Scientist: The target is GDP-mannose pyrophosphatase from an unclassified Candidatus Omnitrophota, possibly just one domain: MNHPKGKKKTLGEGKYKRLVAINDWEFMERVKNTDVVAVLAVNDEGKLLLVEQYRVPVEKNVIELPAGLANDLEAHPDESLENAARRELLEETGYEAGTMKPILRGPLSAASVSEMMTLFRAGTVRQVGPGGGDHTESITVHEVPVDAVYAWLRQKEAEGLLVDPKVYGALYLLAKC

Our starting minibinder is: EELRRLTQAEREEGREPFQEYLREIARRRGRASAGDKPYRYFSVDELAAHLREFTEALDRGESPSEFLERILRQ

Predicted starting complex, target first:
């Protein structure tokens, strides 16, 4: 059953995001059209590639999958989601993927934001650079043995870091695949 | 496996020189130097090729600074 489309109202706008409402539903959207891509990658030593960075909204360092925005219209307006995932992995971890296969697509937080995410499984990966993001980012790369990663994540939380819940979901997907 | 893995120290030492390298290549392609996000000016295949060139130089014994200085002279 289709919901009637209501007129979108902008309730506030910052440089990068705006608060909008459709009927009674308030949510955030990005000022520029975007999809999010995230990557599940295990290197040839059996280590899961994770990233850590400070996240302003939660005021803590967060362990996450390599991830980023797919549609940077200024630089790569026609880039496929697959190539965006390859780019984000390369920028953040320094690893080049031979293949990228989408394995799921879903909302980031359906009650609050309009953003969709596609999770990719990287094929064979090779380190070809330093990673760490651009100069405005301070990304630490973690290469964590898959057979120890759950305990490692729990220890990081005990140390005061946060773990993005998608990381735990990704561990389940590794076990099923 | 053609390239060795970078240590964490090599990752940290290489980050800024590698970004300066990308800025120089972008400038030679006629783009203004924005200085903020050099990864944005290349396709992913171009980035991978440039990264491989950088890490191959490190494997041959060049430091990140030596590599950058050599490229700047070209």
């Amino acid at each position: 059953m289709n919901h009637p489309k209501g007129k979108k109202k902008t309730l506030g706008e910052g440089k990068y995001k705006r608060l909008v409402a459709i009927n009674d539903w308030e949510f955030m959207e990005r000022v520029k059209n975007t999809d999010v891509v995230a990557v599940l990658a295990v290197n040839d030593e059996g280590k899961l590639l994770l990233v850590e960075q400070y996240r302003v909204p939660v005021e803590k360092n967060v362990i996450e999958l390599p991830a980023g925005l797919a549609n940077d219209l200024e630089a790569h307006p026609d880039e496929s989601l697959e190539n965006a995932a390859r780019r984000e992995l390369l920028e953040e971890t320094g690893y080049e993927a031979g293949t990228m296969k989408p394995i799921l697509r879903g909302p980031l937080s359906a009650a609050s934001v309009s953003e969709m995410m596609t999770l990719f499984r990287a094929g064979t990966v090779r380190q070809v650079g330093p990673g760490g993001g651009d100069h405005t980012e301070s990304i630490t790369v973690h290469e964590v043995p898959v057979d120890a990663v759950y305990a490692w994540l729990r220890q990081k939380e005990a140390e005061g870091l946060l773990v993005d819940p998608k990381v735990y979901g990704a561990l389940y997907l590794l076990a099923k695949c | 496996e053609e390239l060795r893995r970078l240590t964490q120290a090599e990752r940290e030492e290489g980050r800024e020189p590698f970004q300066e390298y990308l800025r120089e290549i972008a400038r030679r392609r006629g783009r203004a130097s924005a200085g903020d996000k050099p990864y944005r000016y290349f396709s992913v295949d171009e980035l991978a090729a440039h990264l491989r060139e950088f890490t191959e130089a490190l494997d041959r014994g060049e430091s990140p600074s030596e590599f950058l200085e050599r490229i700047l002279r070209q």

Where does it sit?

Colleague: Against the target's helix around Arg86 to Glu91 and its glycine-rich loop from Val128 to Ser138. Structures and binding effects here are all computed, not measured. Each variant is compared with the reference, the best binder so far.

Scientist: Do leucine 6 to lysine, leucine 51 to isoleucine, arginine 52 to glutamine and threonine 55 to lysine improve the fit?

Colleague: No, predicted binding worsens, and no reliable pose emerges. All four original residues touch the target between Gln127 and Pro130, and binder Arg52 also pairs with target Glu96, which needs a charge glutamine lacks.

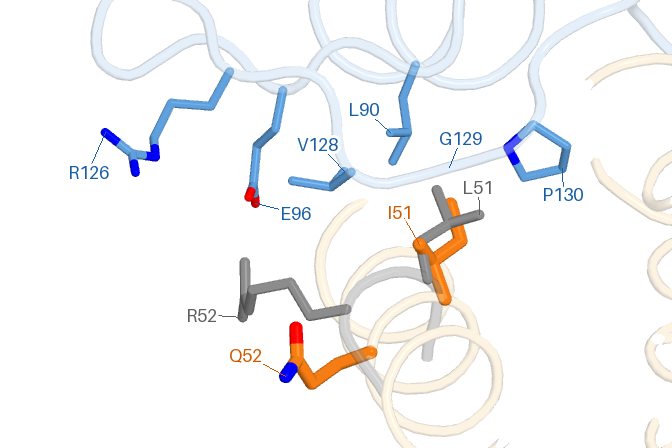
Leucine 51 to isoleucine and arginine 52 to glutamine near target Leu90, Glu96 and Val128, with old side chains gray, new ones orange and target residues blue. Dashes in these pictures mark polar contacts in a single prediction; a bond that most other predictions lack is treated as absent in the text.

Scientist: Should I worry about leucine 3 to alanine, glycine 14 to proline and aspartate 36 to asparagine?

Colleague: Yes, binding is predicted to worsen, with the placement uncertain. Binder Asp36 has a backbone hydrogen bond to target His135 in the reference, while the others only graze the target. Proline might distort the first helix.

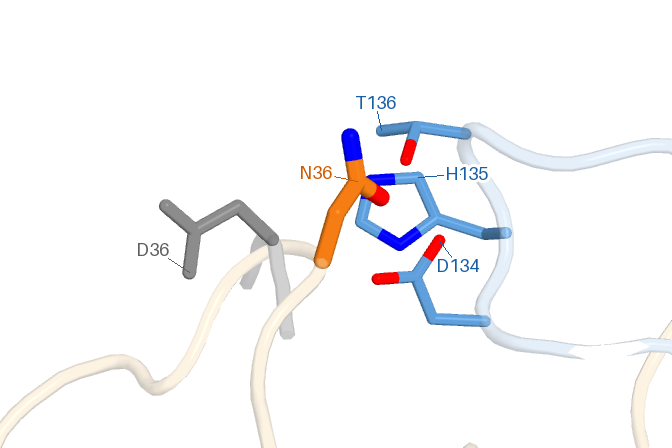
Aspartate 36 to asparagine, overlaid on the earlier pose, near target Asp134, His135 and Thr136.

Scientist: Is leucine 51 to methionine likely to gain or lose affinity?

Colleague: It is predicted to gain, and becomes the reference. From the second helix, methionine touches the same target Leu90, Val128 and Gly129, and binder Phe54 now reaches target Pro130. A flexible, unbranched chain may fit this nonpolar patch better.

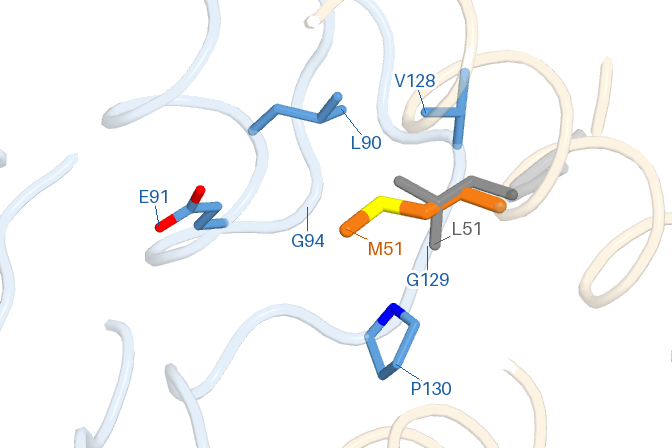
Leucine 51 to methionine beside target Leu90, Val128, Gly129 and Pro130.

Scientist: What happens with serine 33 to asparagine?

Colleague: Predicted binding stays about put, so the reference stands. Neither side chain at this loop position keeps hold of the target.

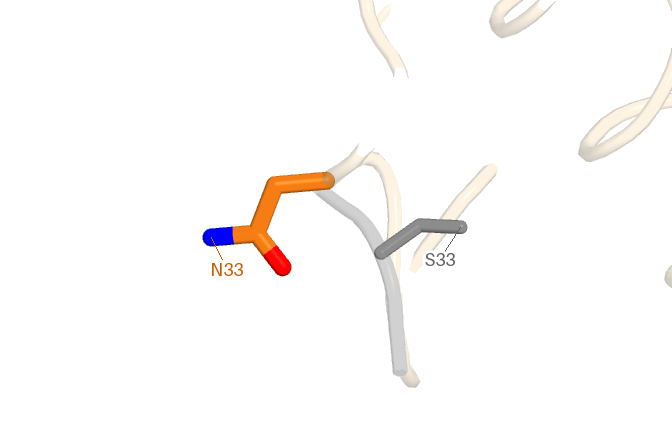
Serine 33 to asparagine, with no target residue nearby.

Scientist: True or false: tyrosine 21 to alanine with arginine 40 to aspartate costs binding.

Colleague: False; predicted binding rises, and both carry forward. Position 21 makes no lasting contact. Loop position 40 trades a salt bridge with target Asp72 for packing on Leu73, and brings negative charge near target Glu91. Binder Phe18 and Lys37 gain packing on target Pro130 and His135, which may compensate.

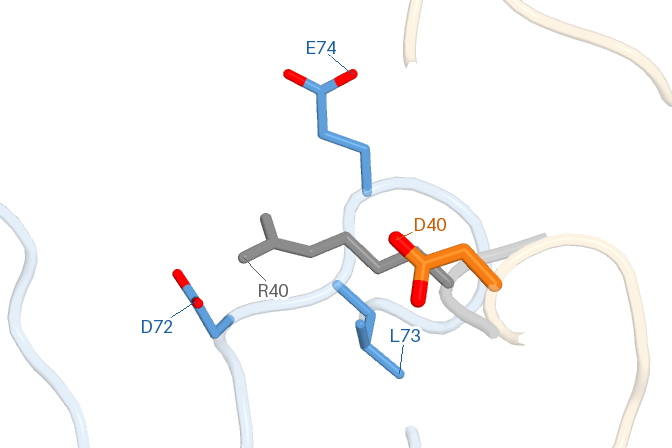
Arginine 40 to aspartate beside target Asp72, Leu73 and Glu74.

Scientist: And if we go with glutamate 20 to alanine?

Colleague: The prediction hardly moves, and we keep the reference. This first-helix position has no stable target contact either way.

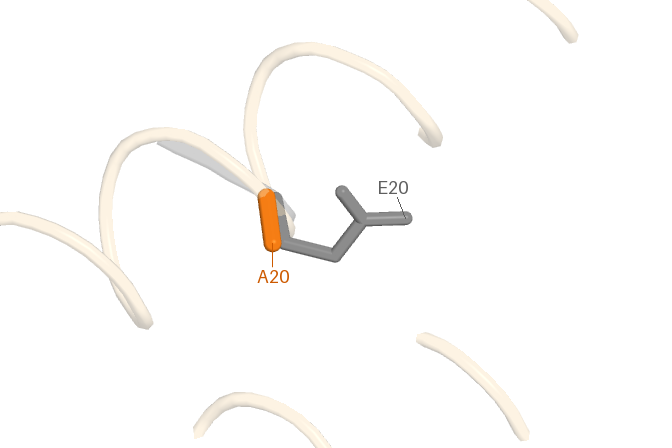
Glutamate 20 to alanine, with no target residue nearby.

Scientist: Do arginine 5 to proline, glutamine 19 to arginine, leucine 58 to isoleucine and serine 65 to glutamine improve complementarity?

Colleague: Yes, predicted binding improves, making this the reference. Binder position 19 shifts its hydrogen bond from the backbone of target Gly133 to that of Asp134, placing positive charge beside an acid. Pro5 gives up salt bridges to target Asp44, Glu45 and Glu143, while positions 58 and 65 stay clear. Arg19 is a plausible but unisolated contributor.

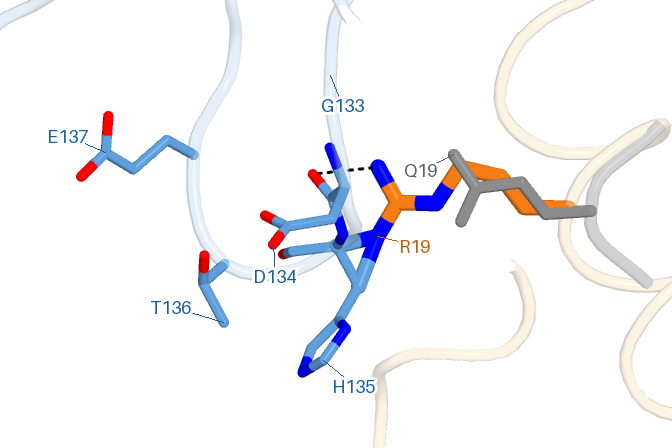
Glutamine 19 to arginine beside target Gly133, Asp134 and His135.

Scientist: Could arginine 11 to asparagine with arginine 19 to histidine wreck binding?

Colleague: Yes, it is predicted to fall sharply. Binder position 11 loses its salt bridge to target Glu143, and position 19 its hydrogen bond to target Asp134's backbone. Both still pack, suggesting that packing cannot replace arginine's reach and charge.

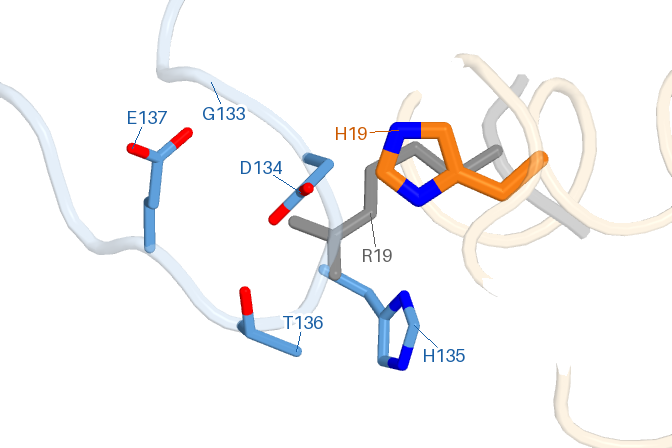
Arginine 19 to histidine beside target Asp134 and His135.

Scientist: Assess serine 43 to alanine, leucine 47 to phenylalanine, alanine 48 to aspartate and methionine 51 to glutamine.

Colleague: Expect a large affinity loss, with no dependable pose. In the reference, binder Ser43 is peripheral, but Leu47, Ala48 and Met51 all cover target Leu90. Extra bulk, charge and polarity probably spoil that nonpolar cluster.

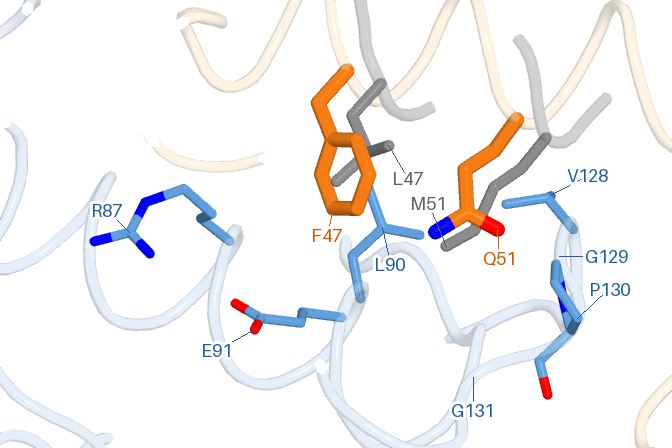
Methionine 51 to glutamine and leucine 47 to phenylalanine near target Leu90, Glu91 and Val128.

Scientist: What happens with arginine 19 to asparagine, lysine 37 to proline, aspartate 40 to proline and methionine 51 to phenylalanine?

Colleague: Predicted binding goes down. Phe51 keeps methionine's partners and adds target Gly94, and Pro37 adds target Asp134. But Asn19 leaves Asp134, and Pro40, lacking an amide hydrogen, loses the backbone bond to target His76. Those losses may outweigh the packing.

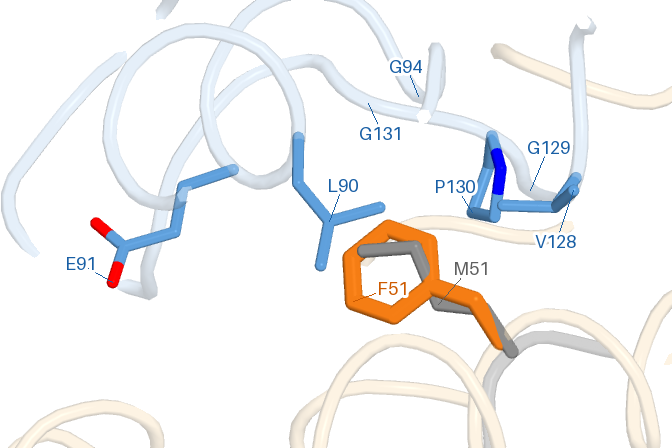
Methionine 51 to phenylalanine beside target Leu90, Gly94 and Pro130.

Scientist: True or false: proline 38 to phenylalanine, leucine 47 to asparagine and phenylalanine 54 to leucine cost binding.

Colleague: True, heavily, by prediction, and no credible pose forms. Binder Pro38 has no firm contact, but Leu47 covers target Leu90 and Glu91, and Phe54 covers Pro130. Smaller or polar replacements probably weaken that cover.

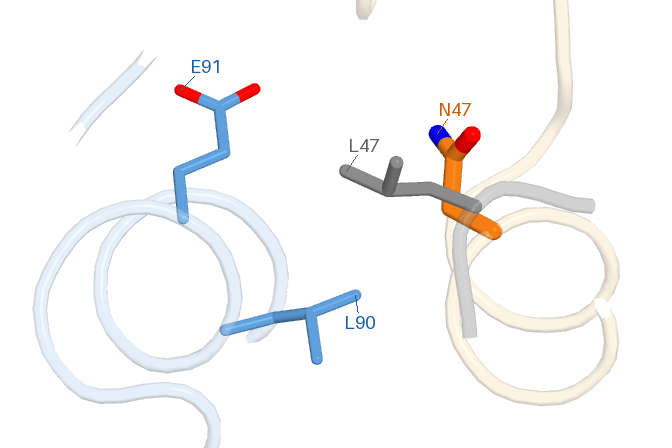
Leucine 47 to asparagine near target Leu90 and Glu91.

Scientist: What if we go with threonine 7 to serine, glutamate 13 to alanine and aspartate 59 to asparagine?

Colleague: Predicted binding improves, and this becomes the reference. None holds the target before or after, so contacts don't explain the gain.

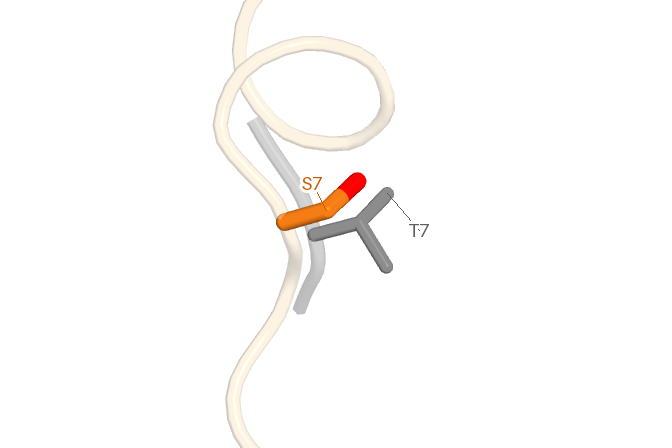
Threonine 7 to serine, with no target residue nearby.

Scientist: Do arginine 15 to glutamine, lysine 37 to serine and valine 44 to aspartate improve the interface?

Colleague: No, predicted binding is far worse. From the first helix, Arg15 hydrogen-bonds to the backbone of target Gly132, Gly133 and His135; the shorter glutamine bonds to Pro130 instead. Ser37 loses target His135. Asp44 gains a salt bridge to target Arg87 but stops packing on Arg86.

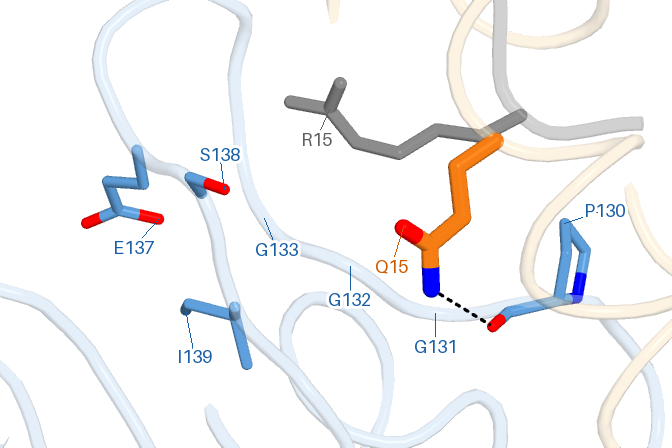
Arginine 15 to glutamine beside target Pro130, Gly132 and Gly133.

Scientist: Is leucine 6 to tyrosine with glutamate 16 to glutamine cause for concern?

Colleague: Yes, binding is predicted to weaken. Position 16 only brushes target Thr136 either way. Tyr6 packs on target Gln127 but loses leucine's backbone bond to it, and binder Arg52 loses its backbone bond to target Val128. The ring may displace this edge.

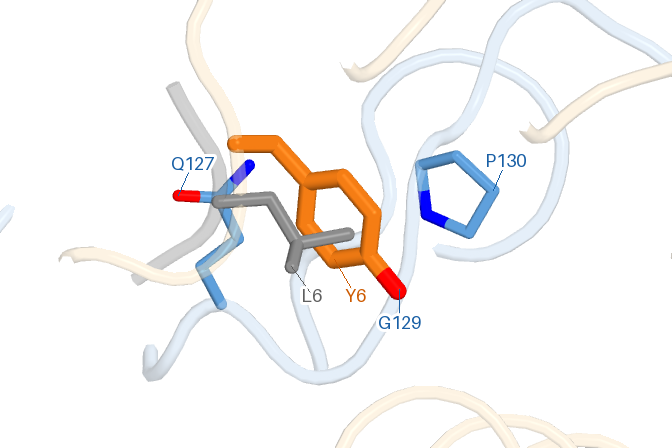
Leucine 6 to tyrosine beside target Gln127, Gly129 and Pro130.

Scientist: Gain or loss for arginine 15 to tyrosine, lysine 37 to arginine, aspartate 40 to methionine and leucine 47 to histidine?

Colleague: A large predicted loss. Arg37 gains salt bridges to target Asp72 and Asp134, and His47 keeps leucine's partners. However, Tyr15 packs on the target's glycine-rich loop without arginine's hydrogen bonds, and Met40 loses the backbone bond to target His76.

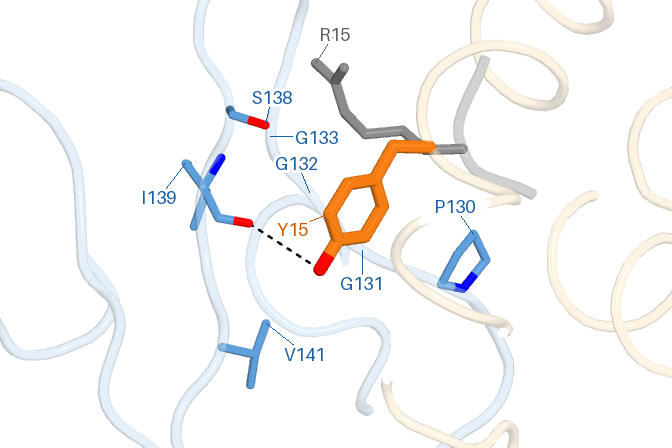
Arginine 15 to tyrosine beside target Pro130, Gly131 and Gly132.

Scientist: What happens with tyrosine 39 to asparagine and serine 43 to asparagine?

Colleague: Binding is expected to drop. Loop position 39 keeps its backbone bond to target Arg87 but loses that to Asp134, while position 43 stays marginal. Binder Arg15 also loses its loop hydrogen bonds, so tyrosine may help hold that arrangement.

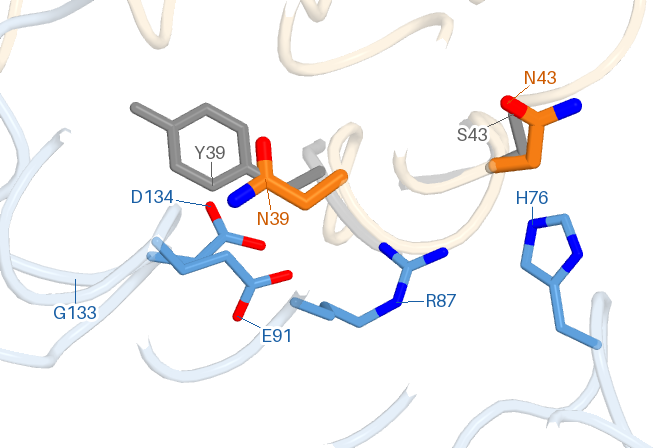
Tyrosine 39 and serine 43, each to asparagine, near target His76, Arg87 and Asp134.

Scientist: True or false: glutamate 2 to methionine, leucine 6 to alanine, arginine 19 to phenylalanine and tyrosine 39 to histidine cost binding.

Colleague: True, and the predicted loss is large. Met2 merely grazes the target, and Ala6 stops packing on target Gly129 and Pro130. Phe19 loses the salt bridge and hydrogen bond to target Asp134, and His39 lets go of it altogether.

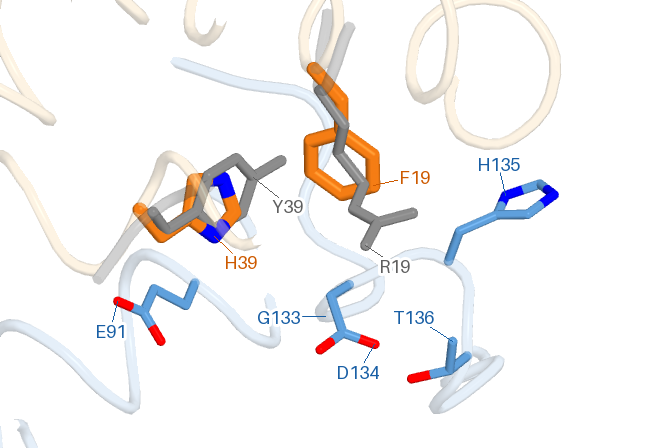
Tyrosine 39 to histidine and arginine 19 to phenylalanine near target Glu91, Asp134 and His135.

Scientist: And if we go with proline 5 to methionine and aspartate 36 to asparagine?

Colleague: Predicted binding gets much weaker. Met5 packs on target Gln127, which proline only grazes, and position 36 remains marginal, so local contacts don't explain it. Binder Arg15 again loses its bonds to target Gly132, Gly133 and His135, perhaps indirectly.

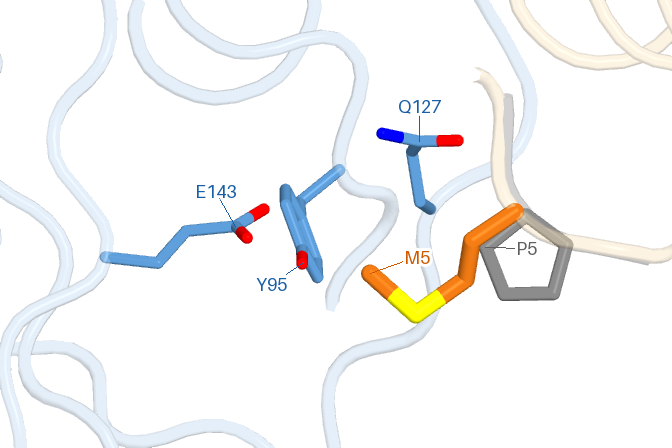
Proline 5 to methionine near target Tyr95, Gln127 and Glu143.

Scientist: Which design is best overall?

Colleague: The reference that added Ser7, Ala13 and Asn59, with a confidently modelled interface and far better predicted binding than the start: EELRPLSQAEREAGREPFREALREIARRRGRASAGDKPYDYFSVDELAAHMREFTEAINRGESPQEFLERILRQ

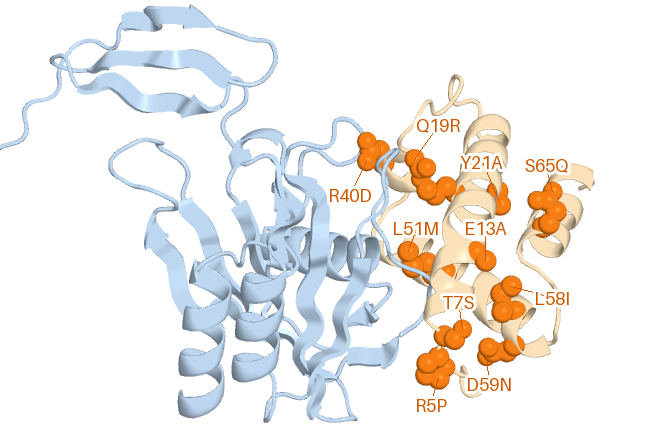
The final complex, target pale blue and binder pale orange, with side chains that differ from the start as orange spheres.

Scientist: So what does this target want?

Colleague: The predictions favor arginines at binder positions 11, 15 and 19, addressing target Glu143, the glycine-rich loop's backbone and Asp134 respectively. They favor nonpolar Leu6, Leu47, Ala48, Met51 and Phe54 over the target's Leu90 and Val128 to Pro130, with methionine the only substitution shown to help alone. Binder Tyr39, Asp40 and Phe42 supply backbone hydrogen bonds, while Asp45 and Arg52 pair with target Arg86 and Glu96.

Though mostly drawn from combined substitutions, the predictions argue against polar residues in the nonpolar cluster, replacing those first-helix arginines, and buying extra packing or salt bridges at the expense of backbone hydrogen bonds.